The target is a cysteine methyltransferase from Actinomycetes, possibly a single domain of the full protein. The site combines an acidic helix, a stretch rich in glycine and tryptophan, and a neighboring segment bearing histidine and arginine. The binder is a nanobody (VHH). All structures and binding outcomes described here come from computational prediction, not from measurement.

Target sequence: MERVREPDEFAERVLDLVERIPPGMVMSYGDVAEYLGEGGPRQVGRVMSLWGGGVPWWRVIRADGSAPPGHEARARAHWREEGTALRGDRVDMRHARWPGP

Starting nanobody: QVQLQESGGGLVQPGGSLRLSCAASGFRKRRPNMGWFRQAPGKEREFVAASEEVSGTKNYADSVKGRFTISTDNAKNTVYLQMNSLNSGDTAVYYCAATYSIGGDGISEEELDYWGQGTQVTVSS

The predicted pose of the binder on its target:
């Protein structure tokens, strides 16, 4: 049996924000950090890697509009379902970027 | 901590059916993604089925598609595996597993954070 730590306060702030991203909108990892005023894209990416399965993780993406590594097909399926603006195989960040609550 | 308890295993005839249950407890805010793995004697543990909580997406191993159905009862924090048309190849210890990480098409074993103790399913010869 493998023990896993609970999310710390920063991780909870990230996950709470991600849960609020509306369908069809996205934030980059850097956008999340900037909104929270804490951490950076790497720290947000770590939170998403460890804890992102319980939130709409496909709405948090790279700044260039690409999906989290290893999850491209699943992310595209979700984007298509939600009507997320796309440019090619990437999210059109100019139209789909969510500025925060 | 998240704790998982399987139940519903037993002895069943070929062609028969069985429903496994996995009750989850100890999570605070978000339900983990949950799934089923199995391990036959002398073999490596293999993926059976998984459910992604946030989307309701379900995935199955090719060997069980059309015969097994994963479902959830969120009010009871319980995941079920309905197993139909059982055959001797389904004899195994069945494990419930859970994770908060993002999984692939099936939840890979390396991404799982919590495991139950397992429940034995035996399909009689």
């Amino acid at each position: 049996m493998e023990r896993v730590r609970e999310p710390d306060e920063f991780a909870e702030r990230v996950l709470d924000l991600v849960e609020r991203i509306p369908p069809g909108m996205v934030m980059s990892y850097g956008d999340v950090a900037e909104y929270l005023g804490e951490g950076g894209p790497r720290q947000v990416g770590r939170v998403m890697s460890l804890w992102g399965g319980g939130v709409p993780w496909w709405r948090v993406i790279r700044a260039d509009g690409s999906a989290p590594p290893g999850h491209e097909a699943r992310a595209r399926a979700h984007w298509r379902e939600e009507g997320t603006a796309l440019r090619g195989d990437r999210v059109d960040m100019r139209h789909a970027r969510w500025p925060g609550p | 901590q998240v704790q998982l308890q399987e139940s519903g295993g037993g002895l069943v005839q070929p062609g028969g059916s069985l429903r496994l249950s996995c009750a989850a407890s100890g999570f605070r805010k978000r339900r983990p993604n949950m799934g089923w793995f199995r391990q036959a004697p002398g073999k490596e543990r293999e993926f059976v089925a998984a459910s992604e909580e946030v989307s309701g997406t379900k995935n199955y191993a090719d060997s069980v598609k059309g015969r097994f159905t994963i479902s959830t009862d969120n009010a009871k924090n319980t995941v079920y595996l309905q197993m139909n048309s059982l055959n001797s190849g389904d004899t195994a210890v069945y494990y419930c597993a859970a994770t908060y990480s993002i999984g692939g098409d099936g939840i890979s074993e390396e991404e799982l954070d919590y495991w139950g103790q397992g429940t034995q399913v035996t399909v009689s010869s």

Numbering is sequential along each chain and follows no antibody scheme. At the outset, CDR1 faces the target's acidic E12, D16 and E19, CDR2 lies against target V55 to W58, and CDR3 runs along target W51 to G53 toward H71 and R74. All mutations are in the nanobody. Each design is built on and compared with the parent, meaning the best design so far.

Design 1 is E52I+Y100G. In the parent, E52 hydrogen-bonds to target W57 and forms a salt bridge with R74, while Y100 rests on target W51 and pairs its backbone with those of G52 and G53. The design ranks far lower and is discarded. No reliable binding pose emerges, so the loss cannot be traced to particular contacts or to either mutation alone.

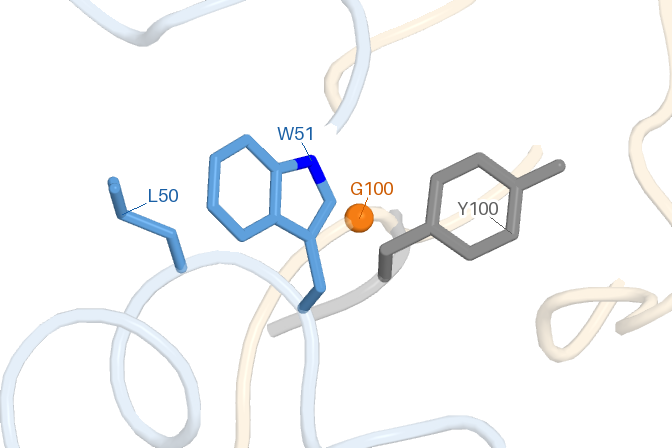
Y100G beside target L50 and W51, with the old side chain in gray, the new residue in orange and target residues in blue. Only one of the repeated predictions is pictured each time, with dashes for its possible hydrogen bonds; the text goes by what most predictions agree on, which may be fewer bonds.

Design 2, I102K, replaces a CDR3 isoleucine that sits against target G52, W57 and H71. The mutation is expected to hurt and is not kept. Lysine still touches target W57 and H71 and makes hydrogen bonds involving M48 and R74, but these probably do not repay the cost of placing a charge against a largely aromatic surface.

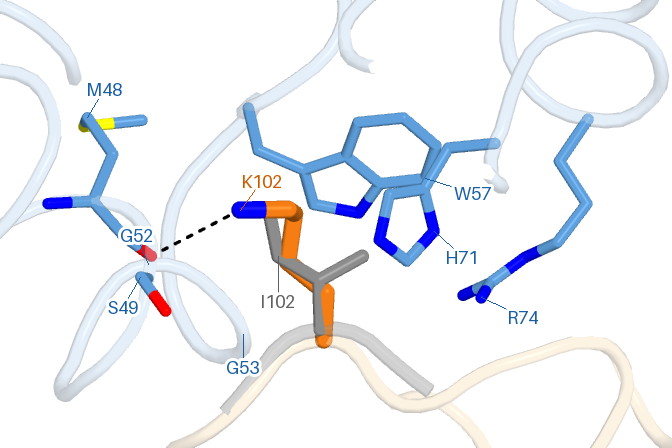
I102K among target M48, S49, G52, G53, W57, H71 and R74.

Design 3, L112Y, alters a CDR3 residue that has no persistent contact with the target. It ranks higher and becomes the parent. The tyrosine makes no lasting contact either, but new packing appears elsewhere: R28 on target P7, R30 on target E19 and I102 on target M48. The benefit is presumably indirect, perhaps through better support of the binding loops.

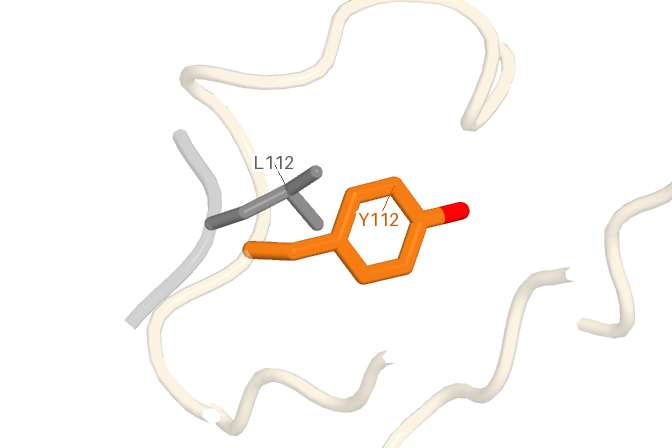
L112Y, with no target residue near enough to be drawn.

Design 4 combines Y100G+G104T+G106S. Y100 lies along target W51 to G53, the G104 backbone hydrogen-bonds to target R74, and G106 has no regular partner. This combination is expected to hurt severely and is dropped. The nanobody cannot be placed with confidence. Y100G, shared with design 1, is the natural suspect, although neither design isolates it.

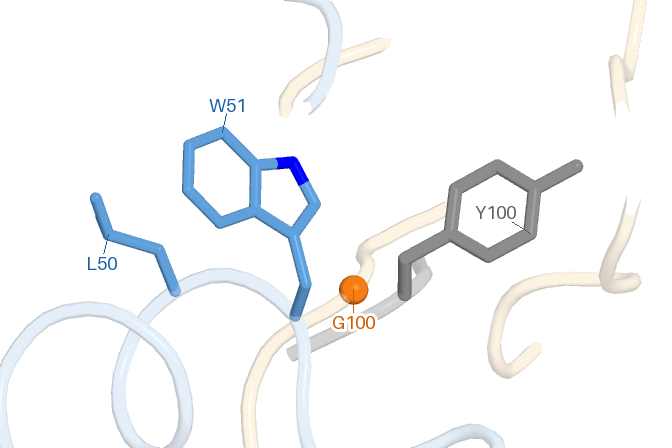
Y100G next to target L50 and W51.

Design 5 makes G104T alone, at the glycine whose backbone bonds to target R74. Its rank is essentially unchanged, and the parent stays. Threonine preserves the bond, as might be expected of a main-chain interaction. G104T by itself therefore does not account for the result of design 4.

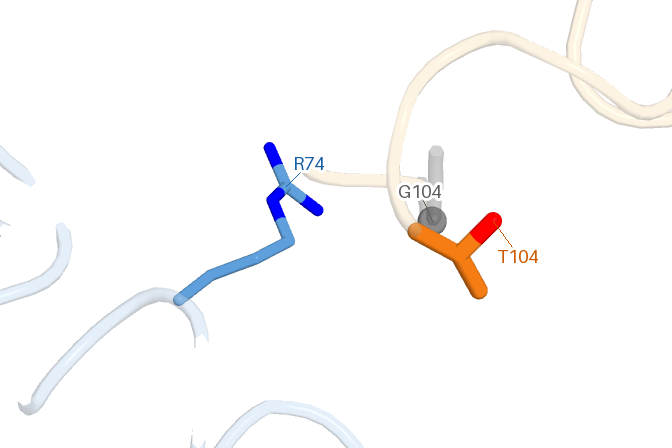
G104T beside target R74.

Design 6, K29W, exchanges the CDR1 lysine that forms a salt bridge with target D16. It ranks lower and is set aside. Tryptophan finds no stable partner, and contacts from R28 to target P7, E52 to target H78 and I102 to target M48 also disappear. Either the missing charge or the added bulk could be responsible.

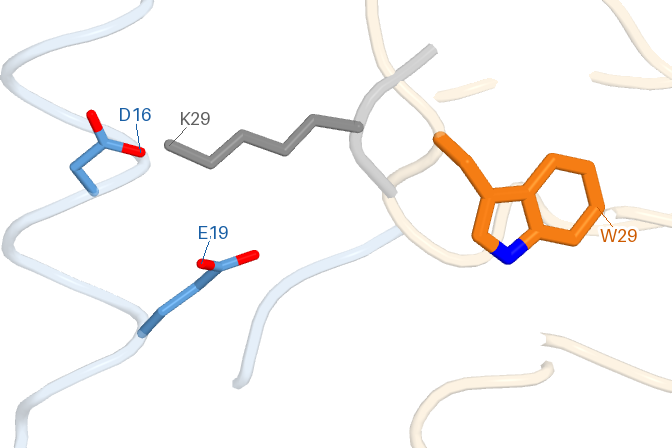
K29W near target D16 and E19.

Design 7, K29S, puts a small polar residue in place of the same lysine opposite target D16. This is also expected to hurt, so lysine remains. Serine does not engage the target, and no other contact is lost. Since both a large and a small neutral residue rank lower, the positive charge is probably what matters.

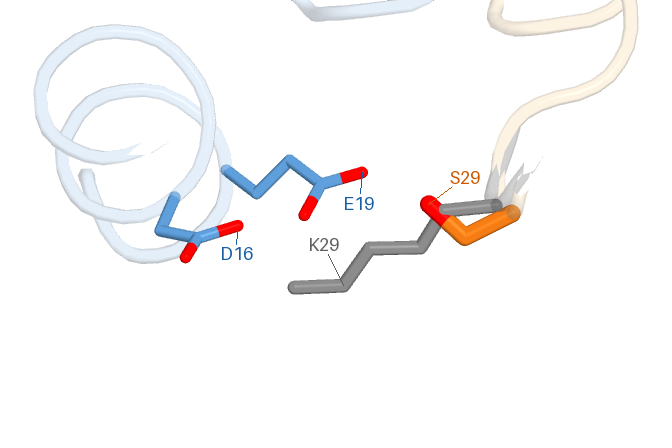
K29S near target D16 and E19.

Design 8, R28S, changes an arginine that lies against target E6 and P7 and pairs with the charge of E6. The predicted effect is neutral, and the parent is retained. Serine only grazes target P7. This salt bridge thus seems more dispensable than that of K29, possibly because it involves a loop near the target's N terminus.

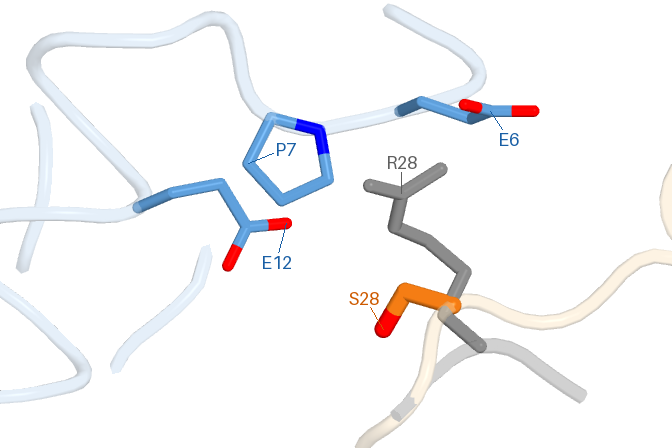
R28S with target E6, P7 and E12.

Design 9 is Y100G+I102S+G104A. In the parent, Y100 covers target W51, I102 touches target M48, G52, W57 and H71, and G104 bonds to target R74. The design ranks lower and is not carried forward. Backbone bonds at positions 100 and 104 survive, and S102 and S101 gain hydrogen bonds to the backbones of target M48 and S49, respectively. However, the packing on target W51 is gone, as is the bond from E52 to target H78. Added polar contacts apparently do not replace the lost nonpolar surface.

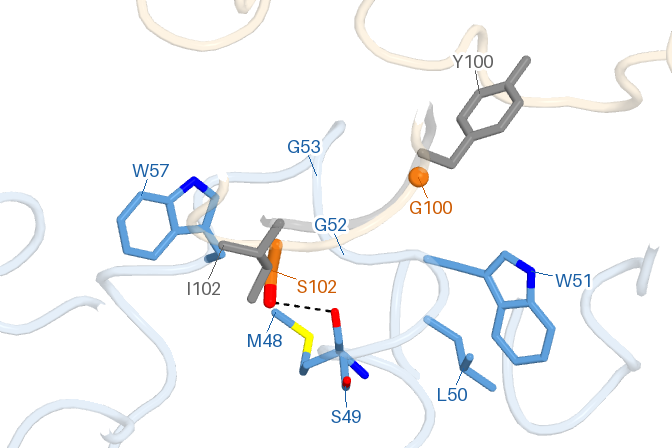
Y100G+I102S against target M48 to G53 and W57.

Design 10, R28P+Y100G, replaces the side chains that meet target E6 and P7 on one hand and W51 on the other. The pair is expected to hurt, leaving the parent in place. P28 settles on target L15 and W51, and nanobody F27 also reaches W51, while E52 loses its bonds to target W57 and H78. CDR1 seems to shift toward the space left by the tyrosine, perhaps at the expense of CDR2.

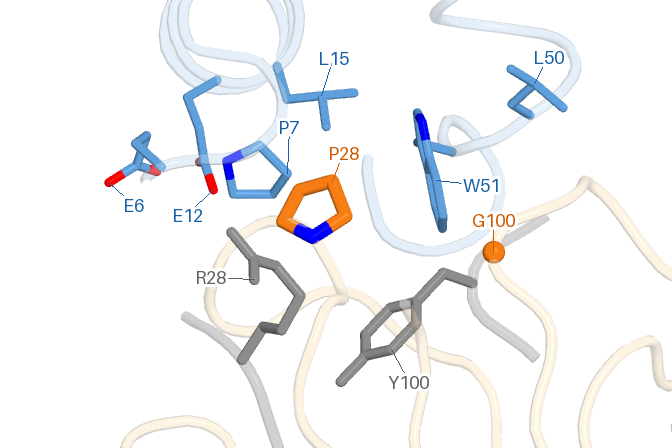
R28P+Y100G with target E6, P7, E12, L15, L50 and W51.

Design 11 introduces E53A+I102P+G104T. E53 has no consistent target contact, I102 sits among target M48, G52, W57 and H71, and G104 bonds to target R74. It ranks higher, and all three mutations join L112Y in the parent. Proline fits against target S49, G52, G53 and W57 and bonds through its backbone to R74, which T104 now only brushes. Nanobody S101 and D105 gain bonds to the backbones of target S49 and G70, respectively. Proline may hold CDR3 in a complementary shape while keeping the position nonpolar, but its contribution cannot be separated from the others.

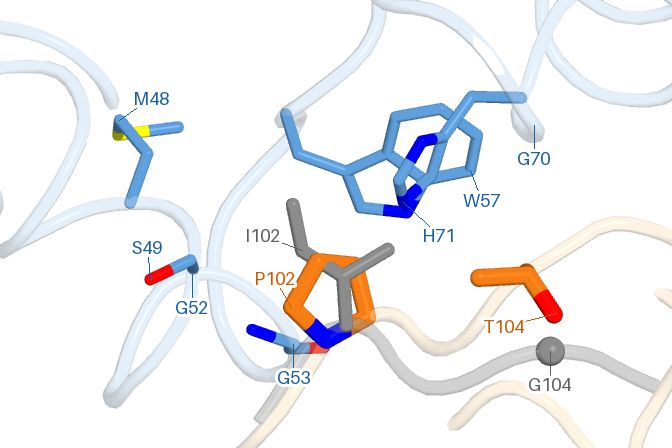
I102P+G104T among target M48, S49, G52, G53, W57, G70 and H71.

Design 12 is N33R+S55V+S101T. N33 touches target G53, S55 touches target W58, and S101 bonds to the backbone of target S49. The result ranks far lower and is rejected. V55 maintains the contact with target W58, but R33 comes close to the positive charge of target R74, and T101 loses the serine's hydrogen bond. Backbone bonds from P102 and D105 are lost too. Charge repulsion and a displaced CDR3 are both plausible causes.

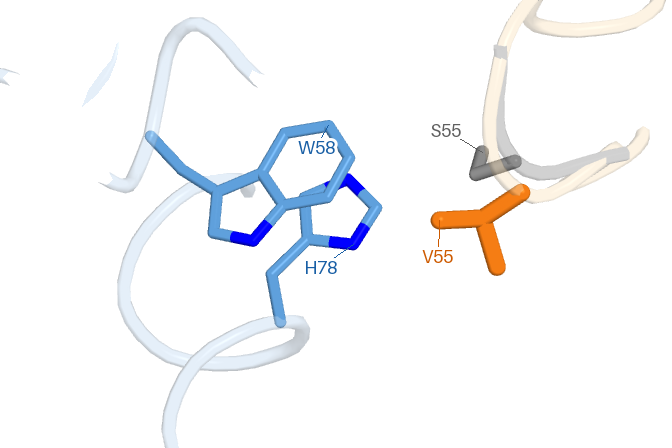
S55V beside target W58 and H78.

Design 13, G103I+G106S, gives side chains to two CDR3 glycines. The G103 backbone bonds to target H71 and R74, whereas G106 makes no sustained contact. The change is expected to help, and this design becomes the parent. I103 keeps a backbone bond to target R74 and also packs against it, while S106 remains unengaged. Target R74 gains a hydrogen bond with nanobody N59 and gives up its links to E52 and P102. Nonpolar packing on the arginine and a less flexible loop may both contribute.

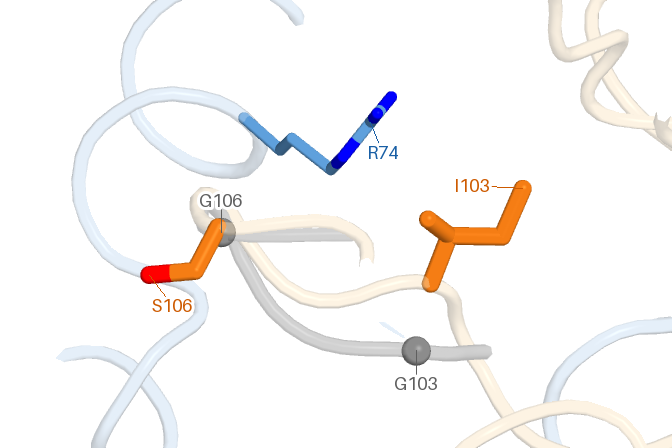
G103I+G106S with target R74.

Design 14 is R30Y+T104A. R30 forms salt bridges with target E12, D16 and E19 and lies across L15, G54 and V55, while T104 touches target H71 and bonds to R74. These mutations are expected to hurt greatly and are not adopted. Tyrosine preserves the packing and hydrogen-bonds to target D16 but cannot form salt bridges, and A104 makes only glancing contact. Loss of the charge facing the acidic helix is the likelier cause, though it is not tested alone.

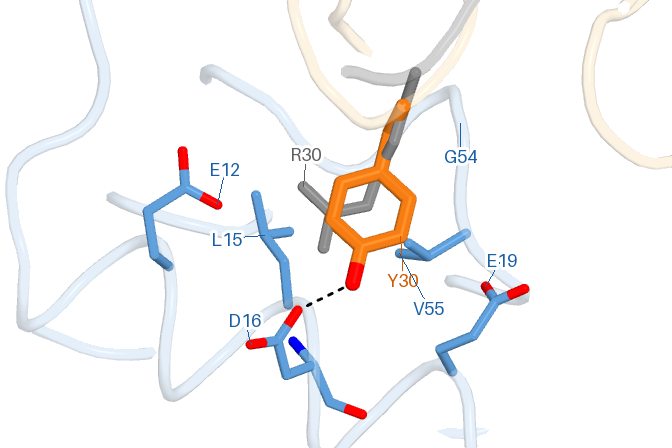
R30Y against target E12, L15, D16, E19, G54 and V55.

Design 15 makes E52I alone, replacing a glutamate that now hydrogen-bonds to target W57 and H78. It ranks far below the parent, which is retained. Isoleucine holds no contact with the target, and the bond from N59 to target R74 is among those lost nearby. Because E52 has no salt bridge in this parent, its value probably lies in accepting hydrogen bonds from the two rings.

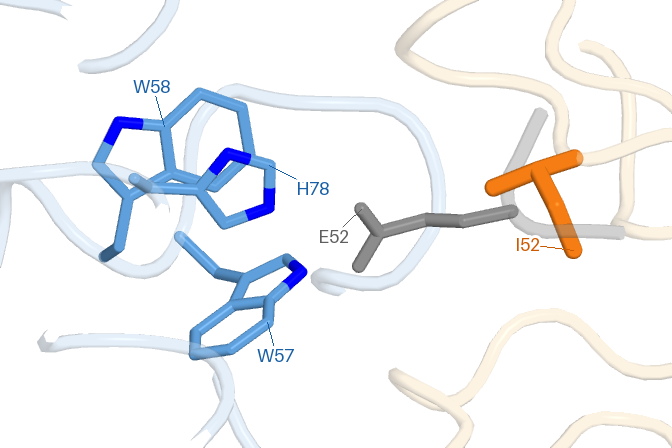
E52I near target W57, W58 and H78.

Design 16 combines Y100Q+P102L+Y114F. Y100 rests on target W51, P102 fits against target S49, G52, G53 and W57, and Y114 has no stable partner. The design ranks much lower and is dropped. Q100 keeps the backbone bond to target G53 but not the packing on W51. L102 touches target W57 and H71 but leaves the glycines, and F114 reaches target V4. Loss of the aromatic contact and of proline's close fit may outweigh the gains.

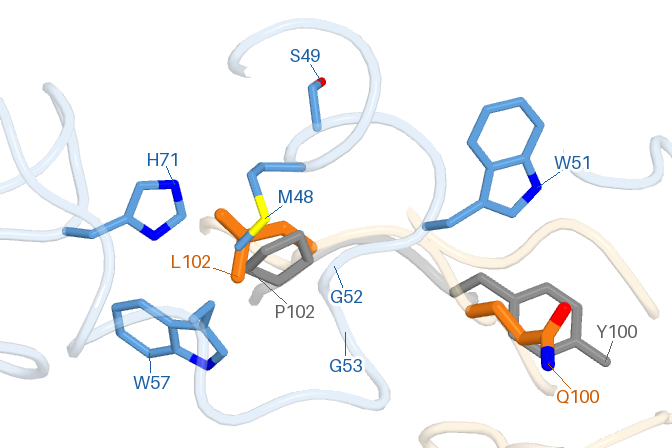
Y100Q+P102L among target M48, S49, W51, G52, G53, W57 and H71.

The best design overall is design 13, which carries E53A+I102P+G103I+G104T+G106S+L112Y. It ranks far higher than the starting nanobody, and its interface is predicted with confidence.

Final nanobody: QVQLQESGGGLVQPGGSLRLSCAASGFRKRRPNMGWFRQAPGKEREFVAASEAVSGTKNYADSVKGRFTISTDNAKNTVYLQMNSLNSGDTAVYYCAATYSPITDSISEEEYDYWGQGTQVTVSS

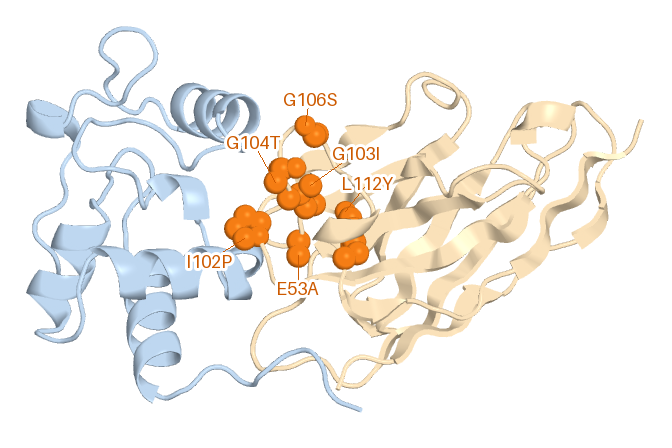
The final complex, with the target in pale blue, the nanobody in pale orange and side chains that differ from the start as orange spheres.

Against this target, the predictions favor positive side chains at nanobody positions 29 and 30, facing the acidic helix, and a hydrogen-bond acceptor such as glutamate at 52, facing target W57 and H78. They also appear to favor an aromatic residue at 100 over target W51: every design lacking Y100 ranks lower, although each has other mutations. In the rest of CDR3, the preferred combinations have a compact nonpolar residue at 102 against the target's glycines and a hydrophobic one at 103 against target R74, with S101 and D105 bonding to the target backbone. Tyrosine at 112 is expected to help without direct contact, while position 28 tolerates serine and 104 accepts glycine or threonine. The predictions argue against neutralizing K29, making position 52 hydrophobic or placing lysine at 102 and, less certainly, against removing R30 or bringing a positive charge near target R74.